A tyrosine on a β-strand of the plant cysteine endopeptidase RepA-like offered a binder both an aromatic ring and a backbone open to hydrogen bonding. Around it lay a patch of strand, helix and loop residues, which a nanobody approached mainly through its CDR2 and CDR3 loops. All structures and outcomes described here came from a model's predictions, and none from experiment.

Target sequence: MGTNNRVFGFWAFSSIAAVEGLTKISGNNLVSLSEQQLVDCTSGCKPGRITEAFDYIIKHNGISPDSEYPYQAKPGQCHNARPAIMIKRYEMVPSNNESALLDAVSRHPISVDIDAKMDSFRYYKEGVLDSRDCGTEVNHAVALVGYGVTDDGIKYWLAKNSWGENWDEKGYIRLRRMVDNWPEGTCGLAQYAYYPVV

Starting nanobody: QVQLQESGGGLVQAGGSLRLSCAASGSIAGIKTIGWYRQAPGKEREQVAGINILGITEYADSVKGRFTISRDNDTVYLQMNSLKPEDTAVYYCAAGPFFGFDDEEEFDYWGQGTQVTVSS

Co-folded model of the target and the binder:
Amino acid sequence: MGTNNRVFGFWAFSSIAAVEGLTKISGNNLVSLSEQQLVDCTSGCKPGRITEAFDYIIKHNGISPDSEYPYQAKPGQCHNARPAIMIKRYEMVPSNNESALLDAVSRHPISVDIDAKMDSFRYYKEGVLDSRDCGTEVNHAVALVGYGVTDDGIKYWLAKNSWGENWDEKGYIRLRRMVDNWPEGTCGLAQYAYYPVV
Amino acid sequence: QVQLQESGGGLVQAGGSLRLSCAASGSIAGIKTIGWYRQAPGKEREQVAGINILGITEYADSVKGRFTISRDNDTVYLQMNSLKPEDTAVYYCAAGPFFGFDDEEEFDYWGQGTQVTVSS
Repeated sequence: MGTNNRVFGFWAFSSIAAVEGLTKISGNNLVSLSEQQLVDCTSGCKPGRITEAFDYIIKHNGISPDSEYPYQAKPGQCHNARPAIMIKRYEMVPSNNESALLDAVSRHPISVDIDAKMDSFRYYKEGVLDSRDCGTEVNHAVALVGYGVTDDGIKYWLAKNSWGENWDEKGYIRLRRMVDNWPEGTCGLAQYAYYPVV
Repeated sequence: QVQLQESGGGLVQAGGSLRLSCAASGSIAGIKTIGWYRQAPGKEREQVAGINILGITEYADSVKGRFTISRDNDTVYLQMNSLKPEDTAVYYCAAGPFFGFDDEEEFDYWGQGTQVTVSS
């Protein structure tokens, strides 16, 4: 199995997943949007932030389709491309409040920062990753795209990761949800959570 | 108003397969998740599988690897392989406006149910 240990532009993938989800929810056709445009036109060679990605989309009156600005897995020159989708602003979910986060995720995908340093995350295969198996010093970004509960009652967040569809559960990871006395959330996922607004 | 119609239930020997269908009609634009639940006699209804409008699927641990949920337009399918007697239940299709898979109360619309019986 080929694990793509690193997809260049993880903040871009997280941000794009949230915008794509918002367009699908709004009844529009699902259009793949360009992570490469965000990589080229914001942080370039350095890891960026979800907020910088949303700021770019707002300030440049949109984001282009992937078909017109394809992913290249490395930084390139920022260039013009026809925008397909606009957003007006973004909102932050109240920090360290998984109840507020649940309300938000129930309605639309949410971009979150997480701590992906620990081996338990990097080599995740299956199951629900427990809060005790990762830290809270965020260094990666994923999109929360759902939630659920296992047969034996373990609540989880369903997160879309940018390490490719061959990564474990087809590019998804289940992170334990609503852990008592753990306000930061599993892997710090409740600390910095954002969503776009149209 | 959304209507859900299940079909494909029946009697099958252990180790066999069935394919359930859930046809959704009506005002389906607000539906984000369609799922399958099942209820065996004397037991509480339990989640089996779900699929959302982004194509993301979830499965109960007891059926993972044996059941596959999929969607083709307005019809959701549940392919059930390697069936066991404990899979015997009435299977219900459910649809709701949220991305969650953990609470029946999140599902506003339910089908009539289809009986699946797996004999030893």

Residues are numbered sequentially along each chain, without an antibody numbering scheme. Each round was compared with the working design, the best obtained up to that point.

Round 1 made the change Phe101Val in the nanobody's CDR3, where the phenylalanine formed a backbone-to-backbone hydrogen bond with target Tyr147. The variant was far less likely to bind, by the model, and was discarded. No reliable binding arrangement emerged. Valine can make the same backbone bond, so the phenyl ring may have helped hold the loop in place.

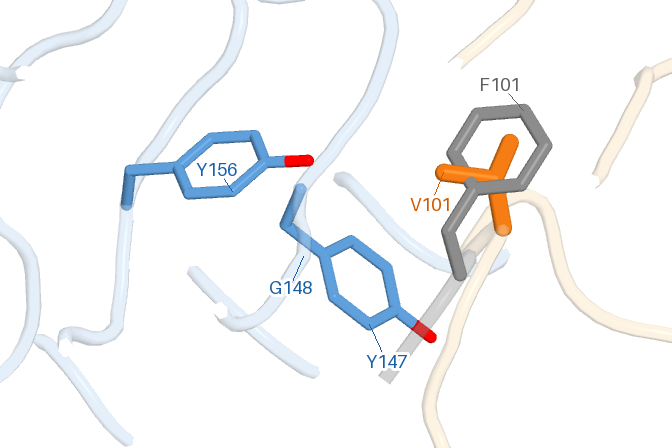
Phe101Val near target Tyr147, Gly148 and Tyr156, with the old side chain gray, the new one orange and the target's residues blue. The close-ups each come from a single predicted structure, whose polar contacts are dashed; only those that persist from model to model count as bonds in the text.

Round 2 introduced Ile56Val in CDR2, at a residue packed against target Val145 and Tyr172. This change was expected to help, and it entered the working design. Valine kept those contacts and also reached target Leu158. Being one carbon smaller, it probably settled more comfortably onto these hydrophobic strand residues.

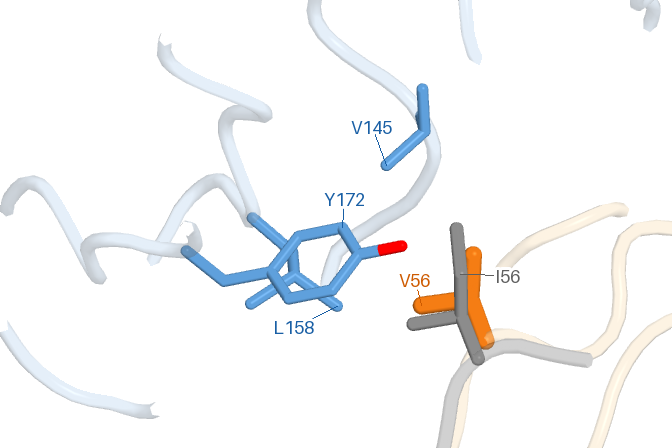
Ile56Val beside target Val145, Leu158 and Tyr172.

In round 3, Leu54Phe replaced a CDR2 leucine that rested on Gly21 and Lys24 of a target helix. The result was expected to be a much weaker binder and was dropped. The model could not place it with confidence. A glycine lets a neighboring side chain come close to the helix, but the space may have been too tight for a rigid ring.

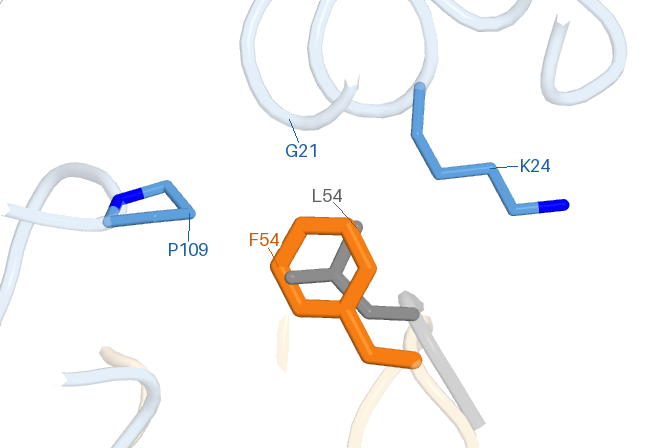
Leu54Phe with target Gly21, Lys24 and Pro109.

Round 4 tested Phe101Tyr, adding a hydroxyl to the CDR3 residue whose backbone paired with target Tyr147. The change was predicted to be deleterious, so phenylalanine stayed. The tyrosine only grazed Tyr147, and the backbone bond was gone. Accommodating the polar tip may have drawn the loop away from the strand.

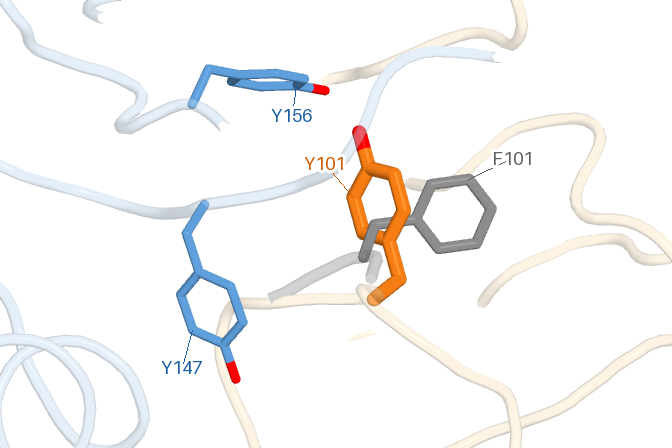
Phe101Tyr near target Tyr147 and Tyr156.

Round 5 made the same substitution elsewhere in CDR3, Phe99Tyr. This phenylalanine packed against target Ile25, Ser106, Arg107, His108 and Pro109, and its backbone bonded to that of Ser106. The hydroxyl was expected to hurt greatly, and the variant was set aside. It yielded no dependable model of the complex. So enclosed a position probably offered neither room nor a partner for the added group.

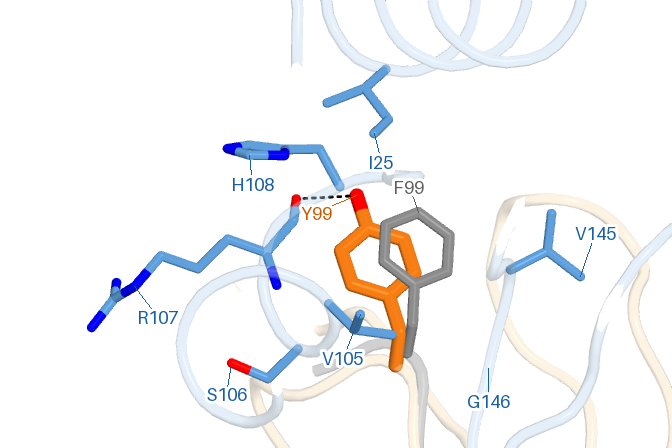
Phe99Tyr among target Ile25, Val105 to His108, Val145 and Gly146.

Round 6 turned to Phe98Ile, at the adjacent CDR3 residue, which lay against target Ser106. The variant was predicted to bind much more weakly and was not kept. Isoleucine still touched Ser106, and the binder's Leu54 gained target Pro109, but its Glu106 stopped packing on target Tyr147. The cost may therefore have arisen elsewhere in the loop, although these small shifts did not explain its size.

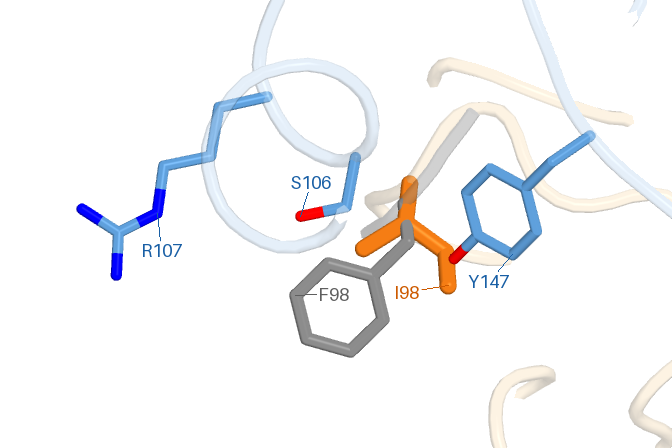
Phe98Ile with target Ser106, Arg107 and Tyr147.

Round 7 tried Phe99Leu, replacing the ring that sat between target Ile25 and the stretch from Ser106 to Pro109. The model made this variant far more likely to bind, and it became the working design. Leucine kept Ile25, Ser106, His108 and the backbone bond while giving up Arg107 and Pro109. Meanwhile the binder's Leu54 gained contact with target Ile25, Pro109 and Val145. A smaller hydrophobic residue apparently allowed CDR2 to close in, so the two loops shared the patch.

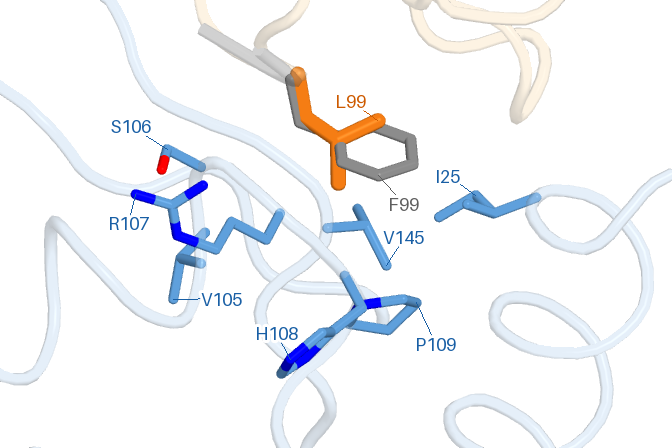
Phe99Leu among target Ile25, Val105 to Pro109, and Val145.

Round 8 repeated Leu54Phe in this new setting, where the leucine touched target Gly21, Ile25, Pro109 and Val145. The variant was expected to be a weaker binder, and leucine was retained. The ring reached Lys24 but lost Val145. Other binder residues also lost contacts: Lys32 with target Arg107, Val56 with Val145, and Leu99 with Ile25. The extra bulk seemed to pry its neighbors off the surface.

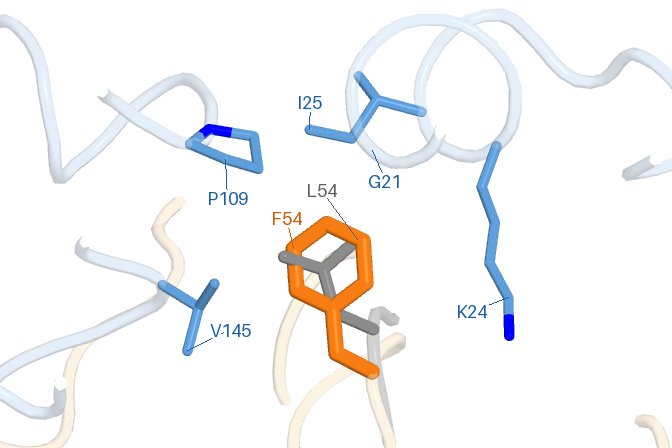
Leu54Phe with target Gly21, Lys24, Ile25, Pro109 and Val145.

Round 9 revisited Phe98Ile, with the phenylalanine still resting on target Ser106. The change was expected to hurt, and it was again rejected. The Ser106 contact survived, but the binder's Glu106 lost both its hydrogen bond and its packing with target Tyr147. The recurrence suggested that isoleucine disturbed the shape of CDR3.

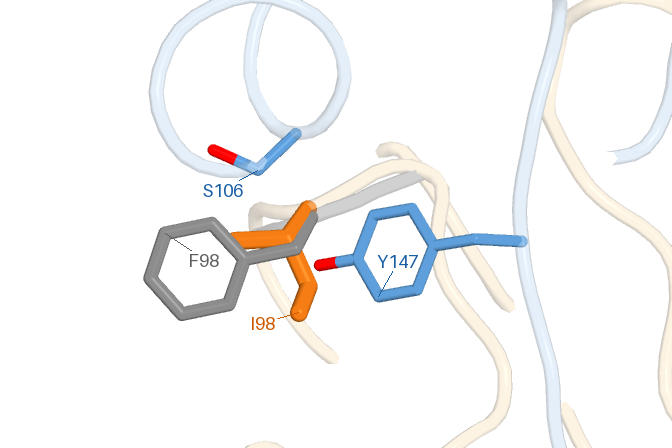
Phe98Ile near target Ser106 and Tyr147.

In round 10, Glu58Val removed a CDR2 glutamate that hydrogen-bonded to target Tyr156, packed on Tyr156 and Leu158, and formed a salt bridge with Arg174. The variant was predicted to bind more tightly and was carried forward. Valine only brushed Tyr156 and Leu158, so new contacts did not account for the gain. Possibly the glutamate's bonds had not repaid the cost of stripping water from a charge beside hydrophobic residues.

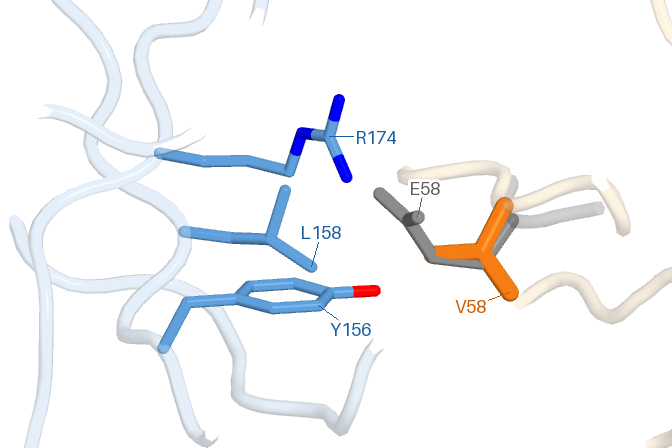
Glu58Val with target Tyr156, Leu158 and Arg174.

Round 11 examined Leu54Ile, at the CDR2 residue packed on target Gly21, Ile25, Pro109 and Val145. The change was predicted to be neutral, and the working design stood. Isoleucine made the same contacts, suggesting that size and hydrophobicity mattered more here than where the side chain branched.

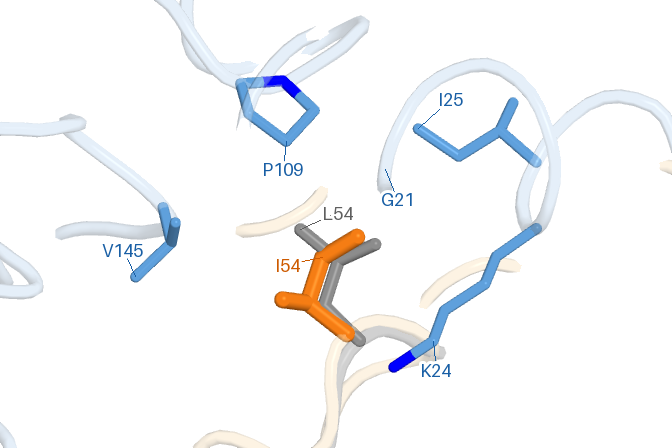
Leu54Ile with target Gly21, Lys24, Ile25, Pro109 and Val145.

Round 12 introduced Leu99Arg where the leucine packed on target Ile25, Ser106 and His108 and shared a backbone bond with Ser106. This variant was far less likely to bind, by the model, and was abandoned. Arginine made only glancing contact with Ser106 and Tyr147. The binder's Lys32 lost target Ile25 and Arg107, and its Asn52 lost a hydrogen bond to the Val145 backbone. Phe98 gained target Ile25 and Arg107, and framework Asp61 formed a salt bridge with target Arg174, without making up the loss. A long, charged side chain probably could not occupy the leucine's niche.

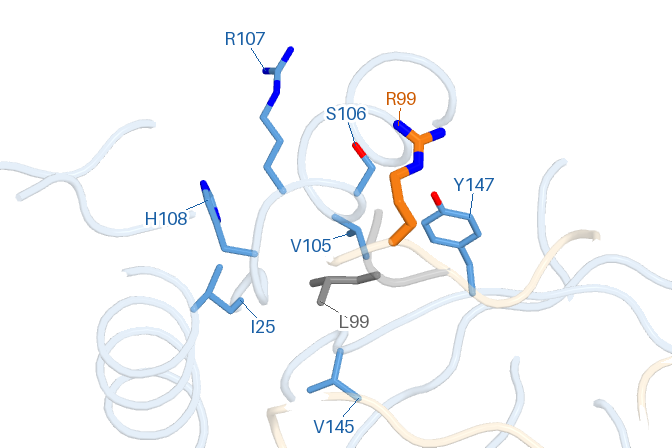
Leu99Arg among target Ile25, Val105 to His108, Val145 and Tyr147.

Round 13 applied Phe98Val to the CDR3 residue lying on target Ser106. Predicted binding was essentially unchanged, and the change was not adopted. Valine preserved the contact, so a ring appeared unnecessary. Because valine is β-branched like isoleucine, branching alone could not explain the earlier losses at this position.

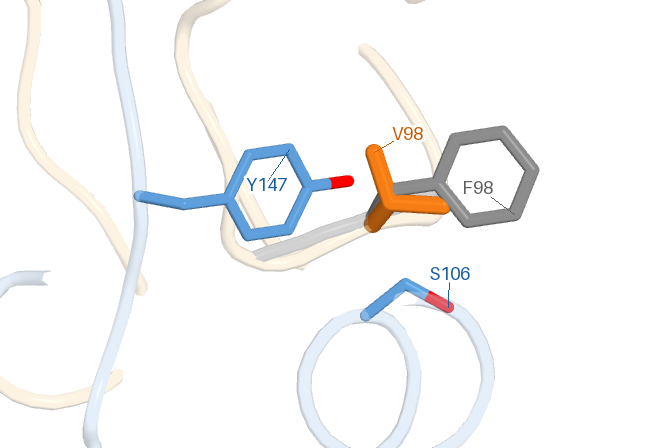
Phe98Val near target Ser106 and Tyr147.

Round 14 tested Phe101Leu. The phenylalanine now packed on target Leu158 as well as bonding to the Tyr147 backbone. The variant was predicted to bind more weakly and was passed over. Leucine held the backbone bond but did not reach Leu158. The binder's Asp102 shifted toward target Gly148 and Val149, hydrogen-bonding to the latter's backbone while losing Tyr147 and its salt bridge with Arg177. Taken with the valine and tyrosine results, this suggested that a plain phenyl ring best positioned this part of the loop.

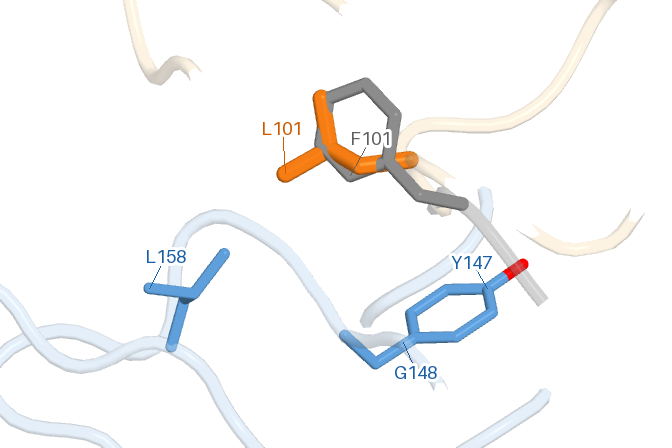
Phe101Leu with target Tyr147, Gly148 and Leu158.

In round 15, Leu99His placed an imidazole where leucine met target Ile25, Ser106 and His108. The change was predicted to be strongly deleterious, so leucine remained. Histidine kept the backbone pairing with Ser106, packed on Ile25, Ser106 and Arg107, and added hydrogen bonds to the backbones of Val105 and Ser106. The His108 contact disappeared, as did that between binder Lys32 and target Arg107. The new bonds probably failed to offset burying a polar ring in a place suited to an aliphatic side chain.

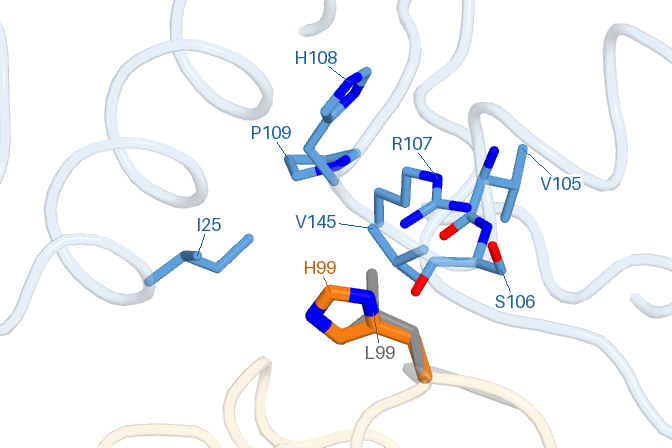
Leu99His among target Ile25, Val105 to Pro109, and Val145.

Round 16 made the change Phe98Tyr, at the ring resting against target Ser106. It was expected neither to help nor to hurt, and phenylalanine was left in place. Tyrosine kept the same contact, with its hydroxyl presumably facing solvent.

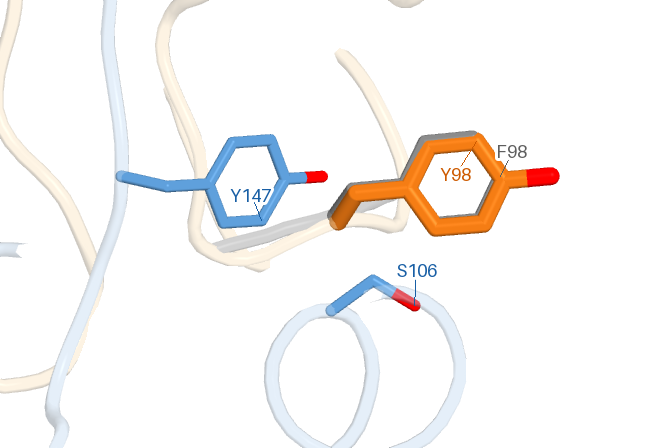
Phe98Tyr near target Ser106 and Tyr147.

Round 17 tried Pro97Lys, at a CDR3 proline that scarcely reached target Ser106. The variant was about as likely to bind, by the model, and was not taken up. Lysine stayed equally peripheral, although the binder's Lys32 lost target Ile25. The position seemed to contribute little directly.

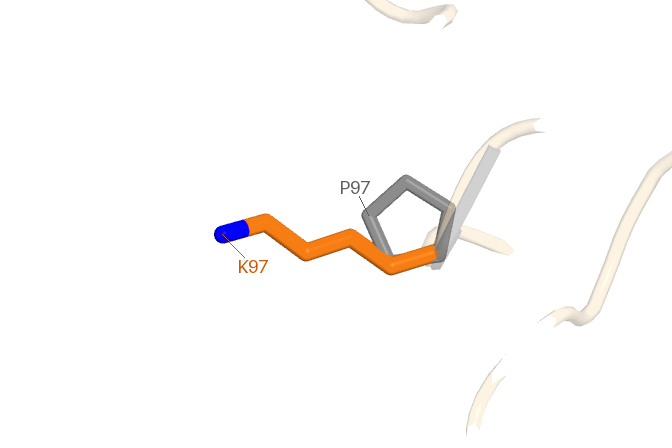
Pro97Lys, with no target residue close enough to be drawn.

Round 18 introduced Asp102Glu, lengthening a CDR3 residue that packed on target Tyr147 and formed a salt bridge with Arg177. The change was predicted to be neutral, and aspartate was kept. Glutamate preserved both interactions, touched Val149 and added a salt bridge with Lys155. Water competes for exposed charges, which may explain why the extra pairing brought no gain.

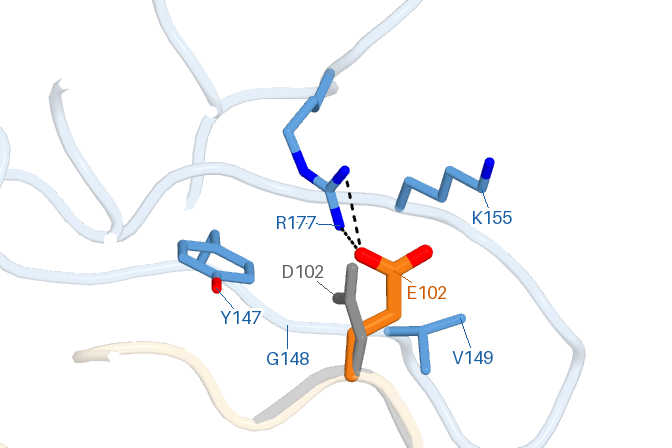
Asp102Glu with target Tyr147, Gly148, Val149, Lys155 and Arg177.

The best design overall was the one reached in round 10, carrying Ile56Val, Glu58Val and Phe99Leu. It was expected to be a much stronger binder than the starting nanobody, and its interface was modelled with confidence.

Final nanobody: QVQLQESGGGLVQAGGSLRLSCAASGSIAGIKTIGWYRQAPGKEREQVAGINILGVTVYADSVKGRFTISRDNDTVYLQMNSLKPEDTAVYYCAAGPFLGFDDEEEFDYWGQGTQVTVSS

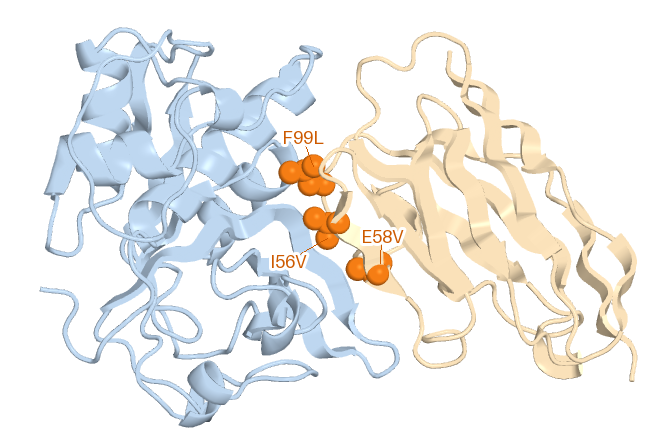
The whole final complex, with the target pale blue, the binder pale orange and the side chains that differ from the start as orange spheres.

For this target, the predictions favored compact hydrophobic side chains on the patch around Ile25, His108, Pro109 and Val145. Binder position 99 did best as leucine, with its backbone paired to target Ser106; aromatic, polar or charged residues there were much less favorable. Position 54 accepted leucine or isoleucine but not phenylalanine. Along the target's strands, valine was preferred to isoleucine at binder position 56 and to glutamate at 58.

Beside target Tyr147, the predictions favored phenylalanine at binder position 101, an acidic residue of either length at 102 facing Arg177, and a loop shape that kept the binder's Glu106 on the tyrosine. Position 97 tolerated lysine, and position 98 tolerated valine or tyrosine, though isoleucine there was best avoided. Added hydrogen bonds and salt bridges gave no predicted advantage in these rounds; the gains came with smaller nonpolar side chains at positions 56, 58 and 99.